# Design review: an antibody Fv against a putative transcriptional regulator

The target was a putative transcriptional regulator from Micromonosporaceae.

Target sequence (residues written without a prefix): MIAASRFVTAHALFEGRADLEGYPFQLLGVVSQRGTGTENLSAALAGAEMLIPYGWELVNVSEFTGSNHACAVMRRKAARFPVAGEPTP

Starting Fv (heavy chain H: and light chain L:, each numbered sequentially): VH: QVQLVQSGAEVKKPGSSVKVSCKASGGTSSDLNINWVRQAPGQGLEWMGGIISDDDYTNYAQKFQGRVTITADKSTSTAYMELSSLRSEDTAVYYCARLQWKDEYSPTYMAVWGQGTTVTVSS VL: QSVLTQPPSASGTPGQRVTISCSGSSSNMDGTYINWYQQLPGTAPKLLIYDNNKRASGVPDRFSGSKSGTSASLAISGLQSEDEADYYCAALDIIKGRHVFGGGIKLTVL

Predicted starting complex, target first:
Amino acid sequence: MIAASRFVTAHALFEGRADLEGYPFQLLGVVSQRGTGTENLSAALAGAEMLIPYGWELVNVSEFTGSNHACAVMRRKAARFPVAGEPTP
Amino acid sequence: QVQLVQSGAEVKKPGSSVKVSCKASGGTSSDLNINWVRQAPGQGLEWMGGIISDDDYTNYAQKFQGRVTITADKSTSTAYMELSSLRSEDTAVYYCARLQWKDEYSPTYMAVWGQGTTVTVSS
Amino acid sequence: QSVLTQPPSASGTPGQRVTISCSGSSSNMDGTYINWYQQLPGTAPKLLIYDNNKRASGVPDRFSGSKSGTSASLAISGLQSEDEADYYCAALDIIKGRHVFGGGIKLTVL
């Protein structure tokens, strides 16, 4: 189950199989590992962009030593103090 | 190129089940990433669910959870959608559509559609 | 995006440019990838535009897609009578893993 592993692949996001409903953690890794280094970076960033409307922000982009894998580290945006009637996503 | 051919029209009684087939032919891949979309008379498109055949991953719209089952048979390149406990509101055209990638940097989309299967539920 | 909203209809005359809109459940469309489908009367839907602005194979260049931070748009220039159809925007809700269609726009060519 992807919710327990603190990461999701960009391809899972693209296919609609990430299953992030009820994801409990503040940090989430978006990983791409199927392509070259630049392909993986592009896929990870595209996946990160898809999360932005759902209240996530990009923290960092990293690579795994000795591979072409890329990871976009995402964090839930800090909650503002609520005011009555303000919409949420 | 890939074509999707669906089974023929069905007339069903309320309370029964229908199973619609969607056969993929042509193309270069055995992948069956098939989604099902229905359209009631005079209405818009409504996504029902889909399957990724590599590991039989399924996801269903909440409205159909518990009544719909989507399966795939890779050996025959055929996906199936079964809808149970039929009601008159289930009268619609049922389409299958194949998900595709154009490139690895963006989400999948429904590139190829079947011709549609009319299911009529009459009491 | 969990809901996509489209006006119910639009019209134009042959040769004109018409723009069809689609808005999300919030005012922000950033990060949302929009596809457009054309459905001619009595036929199955057909992919027209994917990834906001890329034309599917065989689609004439008079069809174009665009997206801003507030909405997505499909533009049809040089309008022809065969463009009379229903047009649907669509997106993936990546949290729920579910596809979403707009309500559809019926385009009439007068």

All structures and binding outcomes described here were computed, not measured.

## 1. H:S106W

H:S106 in CDR-H3 only grazed F14 on the target. Introducing H:S106W was predicted to lower binding sharply. The tryptophan variant could not be placed reliably, so no contacts explained the loss, though the ring may have been too large for the space. The starting design remained the current lead.

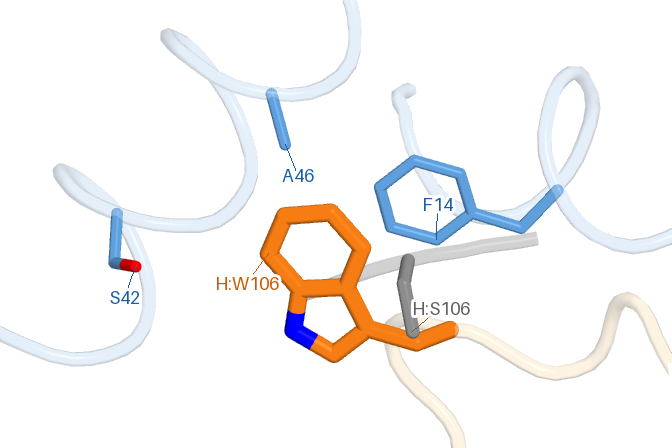
H:S106W near F14, S42 and A46, with the old side chain in gray, the new one in orange and target residues in blue. Throughout, dashed lines are the polar contacts of just the one model drawn; a bond that most other predictions lack is treated as absent in the text.

## 2. H:T108V

H:T108 in CDR-H3 hydrogen-bonded to the F14 backbone through both its own backbone and its hydroxyl, and rested against E15. With H:T108V introduced, the predicted affinity rose, and this variant became the current lead.

Valine kept the backbone bond and the E15 contact, giving up only the hydroxyl's bond. That bond may not have repaid the cost of taking a polar group out of water, leaving a nonpolar residue of similar shape better suited.

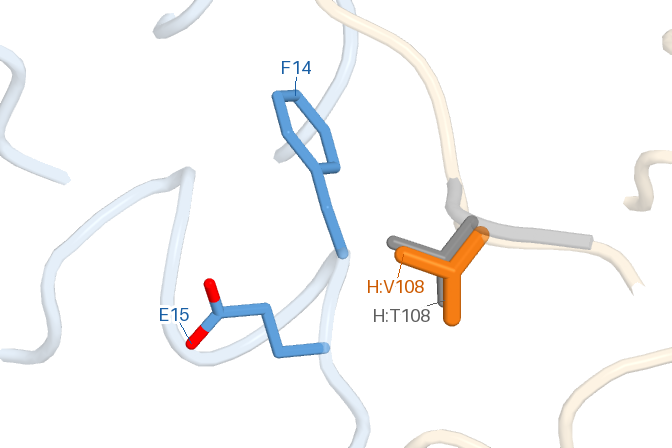
H:T108V beside target residues F14 and E15.

## 3. H:W101R

H:W101, also in CDR-H3, lay against H11 and E15 on a target helix. The affinity prediction for H:W101R was an improvement over the current lead, and the swap was carried forward.

Arginine formed a salt bridge with E15, hydrogen-bonded to H11 and packed against F14 and E15. A long, positive side chain probably suited this acidic spot because it added charge pairing while still providing packing.

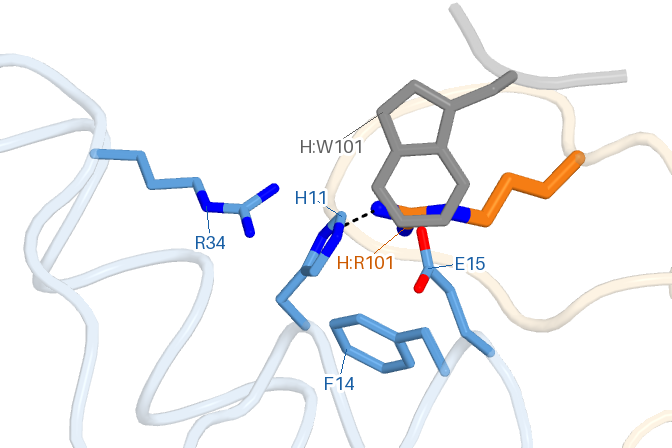
H:W101R with target residues H11, F14, E15 and R34.

## 4. H:R101G/L:D30T

This variant replaced H:R101, which engaged H11, F14 and E15, and L:D30 in CDR-L1, which brushed P53. The binder with H:R101G/L:D30T was expected to bind less avidly than the current lead, and neither swap was kept.

Glycine made no lasting target contact, and threonine only skimmed E49, I52 and P53. New hydrogen bonds linked H:Y57 to G16, H:E104 to H11 and H:Y105 to G35, while H:Y105 lost its packing against S42 and H:P107 against M50. Losing the salt bridge was a plausible cause, although the swaps were not separated.

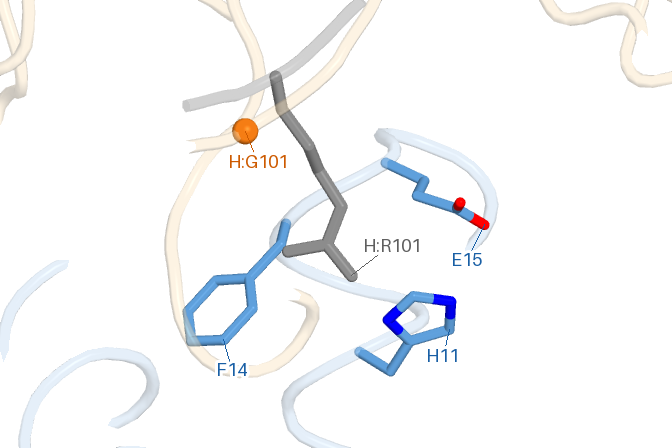
H:R101G with target residues H11, F14 and E15.

## 5. H:P107A

The ring of H:P107 in CDR-H3 sat against F14 and M50. The modelled complex with the H:P107A variant was far less tightly bound than that of the current lead, so proline stayed.

Alanine scarcely reached either residue. Proline probably filled this hydrophobic patch, and its restricted backbone may also have held the loop in shape.

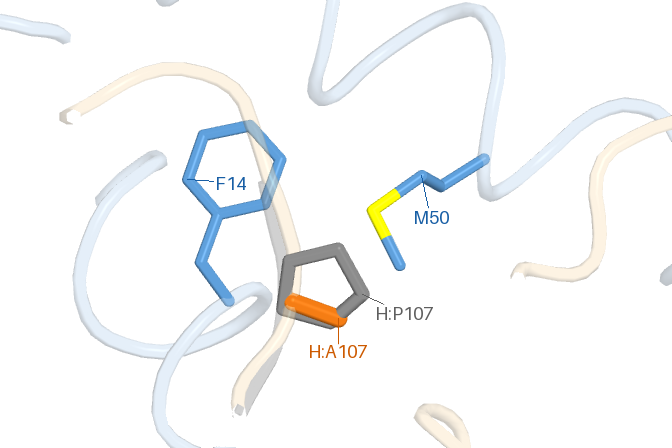
H:P107A beside target residues F14 and M50.

## 6. H:I52D/L:G97H

H:I52 in CDR-H2 packed against E15 and R17, while L:G97 in CDR-L3 lightly touched G16 and A18. Introduced together, H:I52D/L:G97H compromised the computed affinity and were dropped.

Aspartate formed a salt bridge with R17 but also sat close to the negative E15. Histidine pressed against G16, A18 and D19. Charge repulsion, lost hydrophobic packing or crowding of the target loop could each have outweighed the added contacts.

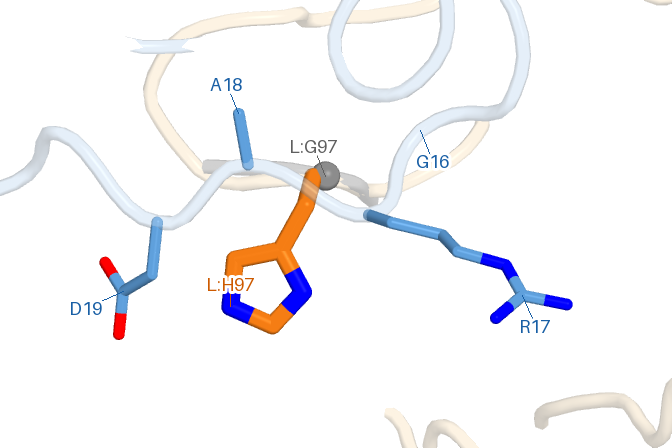
L:G97H with target residues G16, R17, A18 and D19.

## 7. L:D30G

L:D30 in CDR-L1 had only a glancing contact with P53. Introducing L:D30G was predicted to leave binding essentially intact, and the current lead was unchanged.

Glycine had no persistent contact with the target, suggesting that the aspartate contributed little. This also made H:R101G the likelier source of the loss in variant 4, though L:D30T was never tested alone.

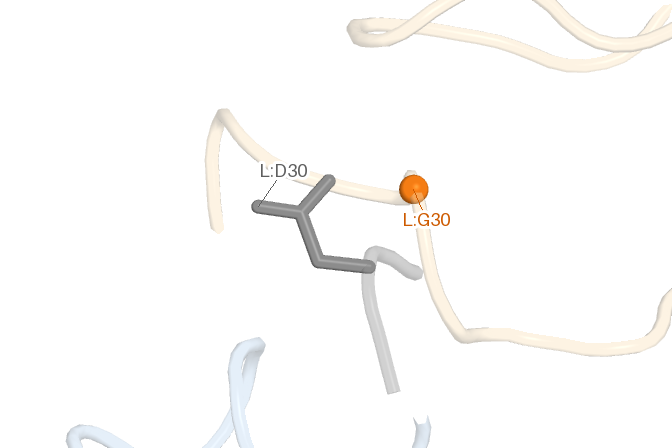
L:D30G, with the old binder overlaid on the new pose and no target residue near enough to draw.

## 8. L:D93G

L:D93 in CDR-L3 leaned against Y54. With L:D93G introduced, the predicted affinity fell steeply, and the swap was discarded.

Glycine hardly touched Y54. L:S27 gained packing and a backbone hydrogen bond there, but L:Y33 lost its packing against M50 and L:I95 its backbone bond with E21. These scattered changes suggested that the aspartate supported the arrangement of the light-chain loops, which a flexible glycine may have loosened.

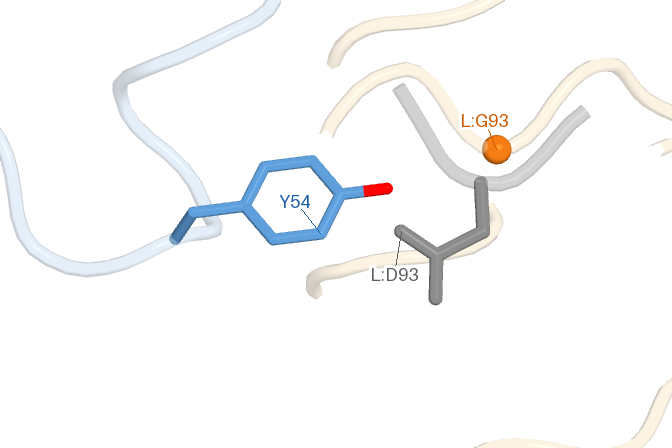
L:D93G beside target residue Y54.

## 9. L:G31W

L:G31 in CDR-L1 was just within reach of M50 and P53. The affinity prediction for L:G31W showed no real departure from the current lead, which stayed in place.

Tryptophan settled against P53. There appeared to be room for a large ring, but the contact may have been too peripheral to matter.

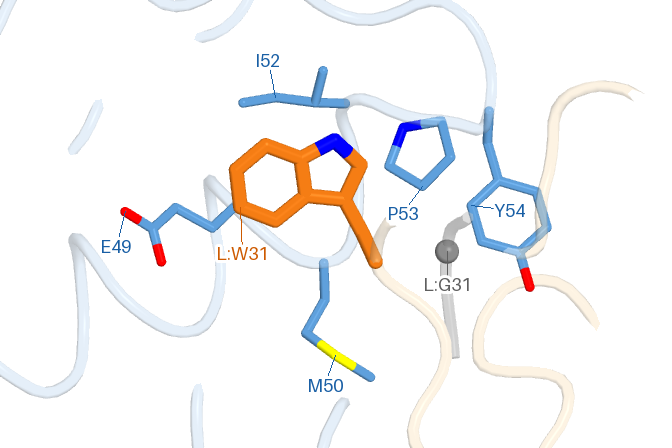
L:G31W with target residues E49, M50, I52, P53 and Y54.

## 10. H:Y105L

H:Y105 in CDR-H3 covered S42 and A43 on a target helix. The binder with H:Y105L was expected to bind about as avidly as the current lead, and tyrosine was retained.

Leucine kept both contacts and also reached A46. These small residues seemed to accept an aliphatic partner as readily as an aromatic one, with no evident need for the hydroxyl.

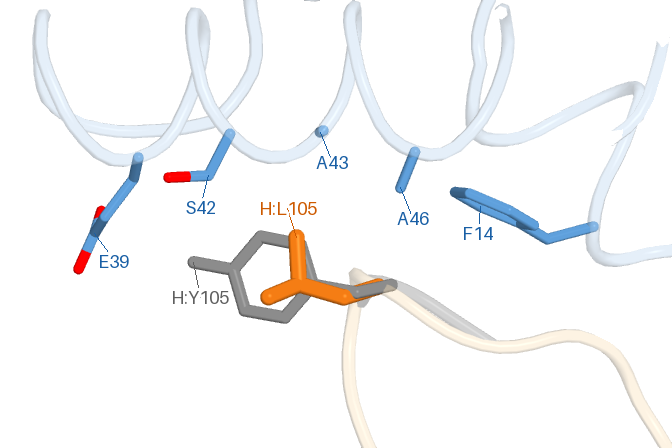
H:Y105L with target residues F14, E39, S42, A43 and A46.

## 11. L:G97A

L:G97 in CDR-L3 made faint contact with G16 and A18. The modelled complex with the L:G97A variant was about as tightly bound as that of the current lead, so the swap was not adopted.

Alanine packed against G16, and the backbone of framework residue L:Q1 gained a hydrogen bond to Y54. A methyl group apparently fitted without adding much, which left open whether the larger histidine had done harm in variant 6.

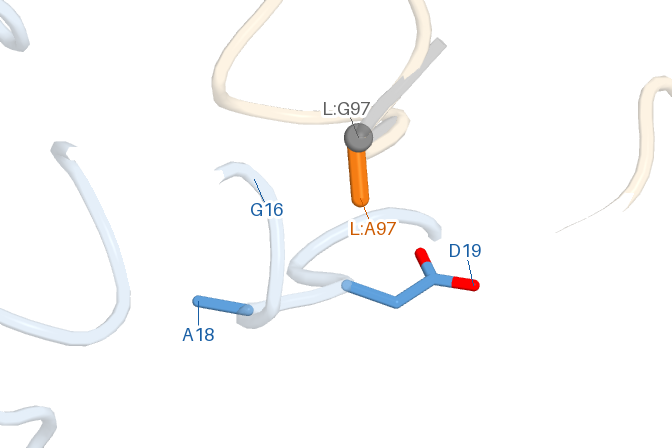
L:G97A near target residues G16, A18 and D19.

## 12. L:S27V/L:T32F

Both positions lay in CDR-L1, where L:S27 grazed P53 and L:T32 had no consistent target contact. Introduced into the binder, L:S27V/L:T32F gave an improved computed affinity, and both swaps joined the current lead.

Valine packed against Y54, which phenylalanine touched only lightly. L:G97 gained a backbone-to-backbone hydrogen bond with A18, while L:I94 lost its packing against target residue L51. More nonpolar surface around Y54 or a reseating of CDR-L3 could have explained the gain, but neither swap could be credited alone.

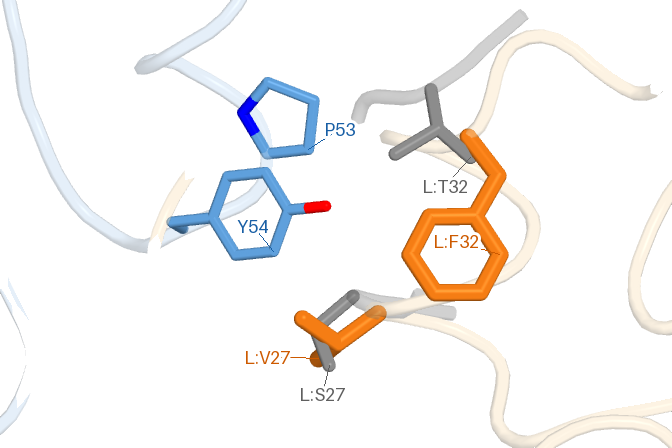
L:S27V/L:T32F with target residues P53 and Y54.

## 13. H:P107W

H:P107 in CDR-H3 still rested on F14 and M50. Introducing H:P107W was predicted to weaken binding greatly, and the swap was rejected.

Tryptophan packed only against M50, and the contacts of L:V27 with Y54 and L:Y33 with M50 were lost. Its bulk may have displaced the light chain. With both a smaller and a larger residue faring badly, the position probably depended on proline's particular shape and rigidity.

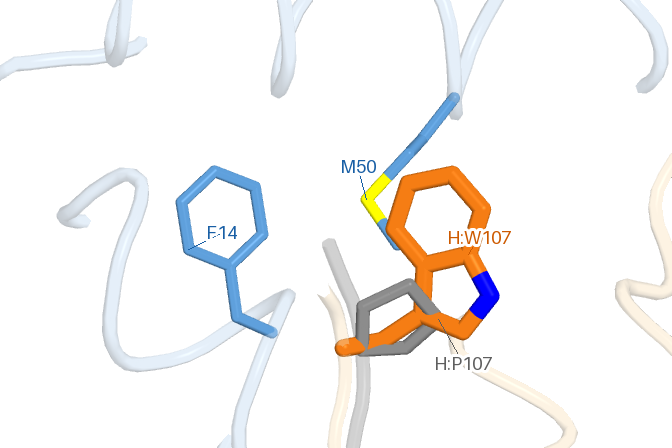
H:P107W beside target residues F14 and M50.

## 14. L:F32D/L:Y33E

In CDR-L1, L:F32 brushed Y54 and L:Y33 lay against M50. With L:F32D/L:Y33E introduced, the predicted affinity fell far below that of the current lead, which kept both aromatic residues.

Aspartate hydrogen-bonded to Y54, but glutamate found no stable partner on the target. H:N59 gained a hydrogen bond to the G16 backbone, and H:P107 lost its packing against F14. Adjacent negative charges were probably a poor substitute for rings beside the hydrophobic M50, although each swap's share was unresolved.

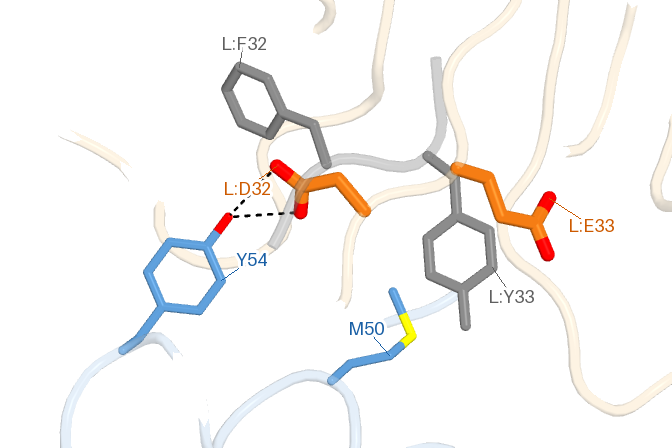
L:F32D/L:Y33E with target residues M50 and Y54.

## 15. H:Y105F/L:N28I

H:Y105 in CDR-H3 packed against S42 and A43, and L:N28 in CDR-L1 made marginal contact with Y54. The affinity prediction for H:Y105F/L:N28I was a decline from the current lead, and the pair was set aside.

Phenylalanine preserved the packing, while isoleucine made no sustained contact, so the contacts explained little. Since leucine had been tolerated at H:105 without a hydroxyl, a disturbance of CDR-L1 by L:N28I was a reasonable but untested explanation.

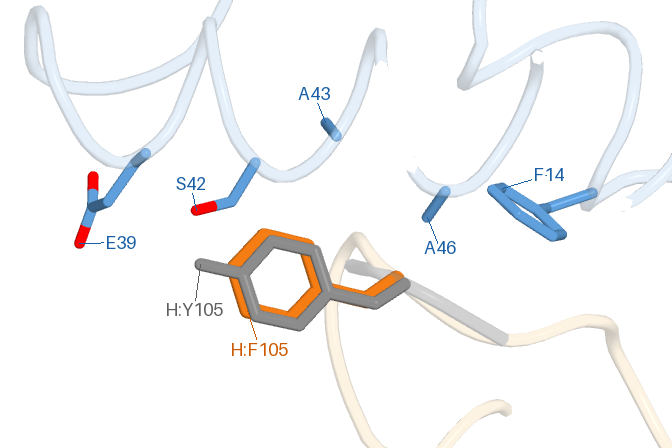
H:Y105F with target residues F14, E39, S42, A43 and A46.

## The final design and what the target favored

The best design overall was variant 12, carrying H:W101R/H:T108V/L:S27V/L:T32F. It was predicted to bind far better than the start, and its interface was modelled with confidence.

Final sequence: VH: QVQLVQSGAEVKKPGSSVKVSCKASGGTSSDLNINWVRQAPGQGLEWMGGIISDDDYTNYAQKFQGRVTITADKSTSTAYMELSSLRSEDTAVYYCARLQRKDEYSPVYMAVWGQGTTVTVSS VL: QSVLTQPPSASGTPGQRVTISCSGSSVNMDGFYINWYQQLPGTAPKLLIYDNNKRASGVPDRFSGSKSGTSASLAISGLQSEDEADYYCAALDIIKGRHVFGGGIKLTVL

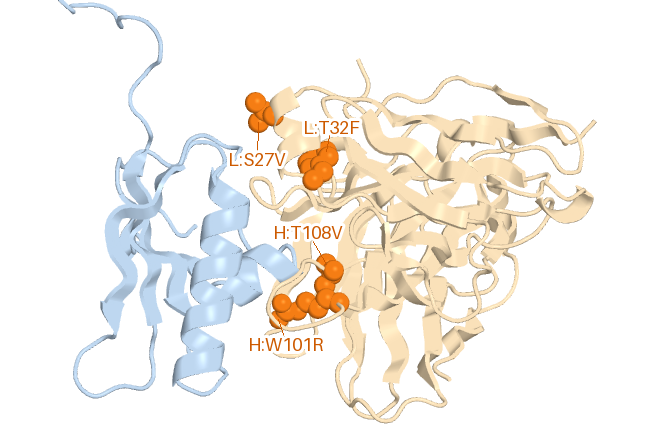
The whole final complex, with the target in pale blue, the binder in pale orange and the side chains that differ from the start as orange spheres.

On the heavy chain, the predictions favored a CDR-H3 fitted closely to F14, E15 and M50. That meant proline at H:107 against F14 and M50, nonpolar valine at H:108 with its backbone bonded to F14, and arginine at H:101 paired with E15, despite the nearby positive R34 in the final model. Either tyrosine or leucine served at H:105. H:I52, H:D55 and H:Y57 surrounded R17 with packing and a salt bridge, though none was varied alone.

On the light chain, the predictions favored nonpolar and aromatic side chains around M50 and Y54, supplied by L:V27, L:Y33, L:I94 and L:I95, with L:F32 nearby. They also favored keeping L:D93, possibly for loop support. CDR-L3 held the target loop through backbone bonds from L:I95 to L20 and L:G97 to A18, plus a salt bridge from L:K96 to E21.

The predictions argued against tryptophan at H:106, alanine or tryptophan at H:107, glycine at L:93 and an acidic pair at L:32 and L:33. Smaller losses came with H:R101G/L:D30T, H:I52D/L:G97H and H:Y105F/L:N28I, each judged only as a pair. Glycine at L:30, tryptophan at L:31 and alanine at L:97 were tolerated, but none brought a predicted gain, even where it added contact.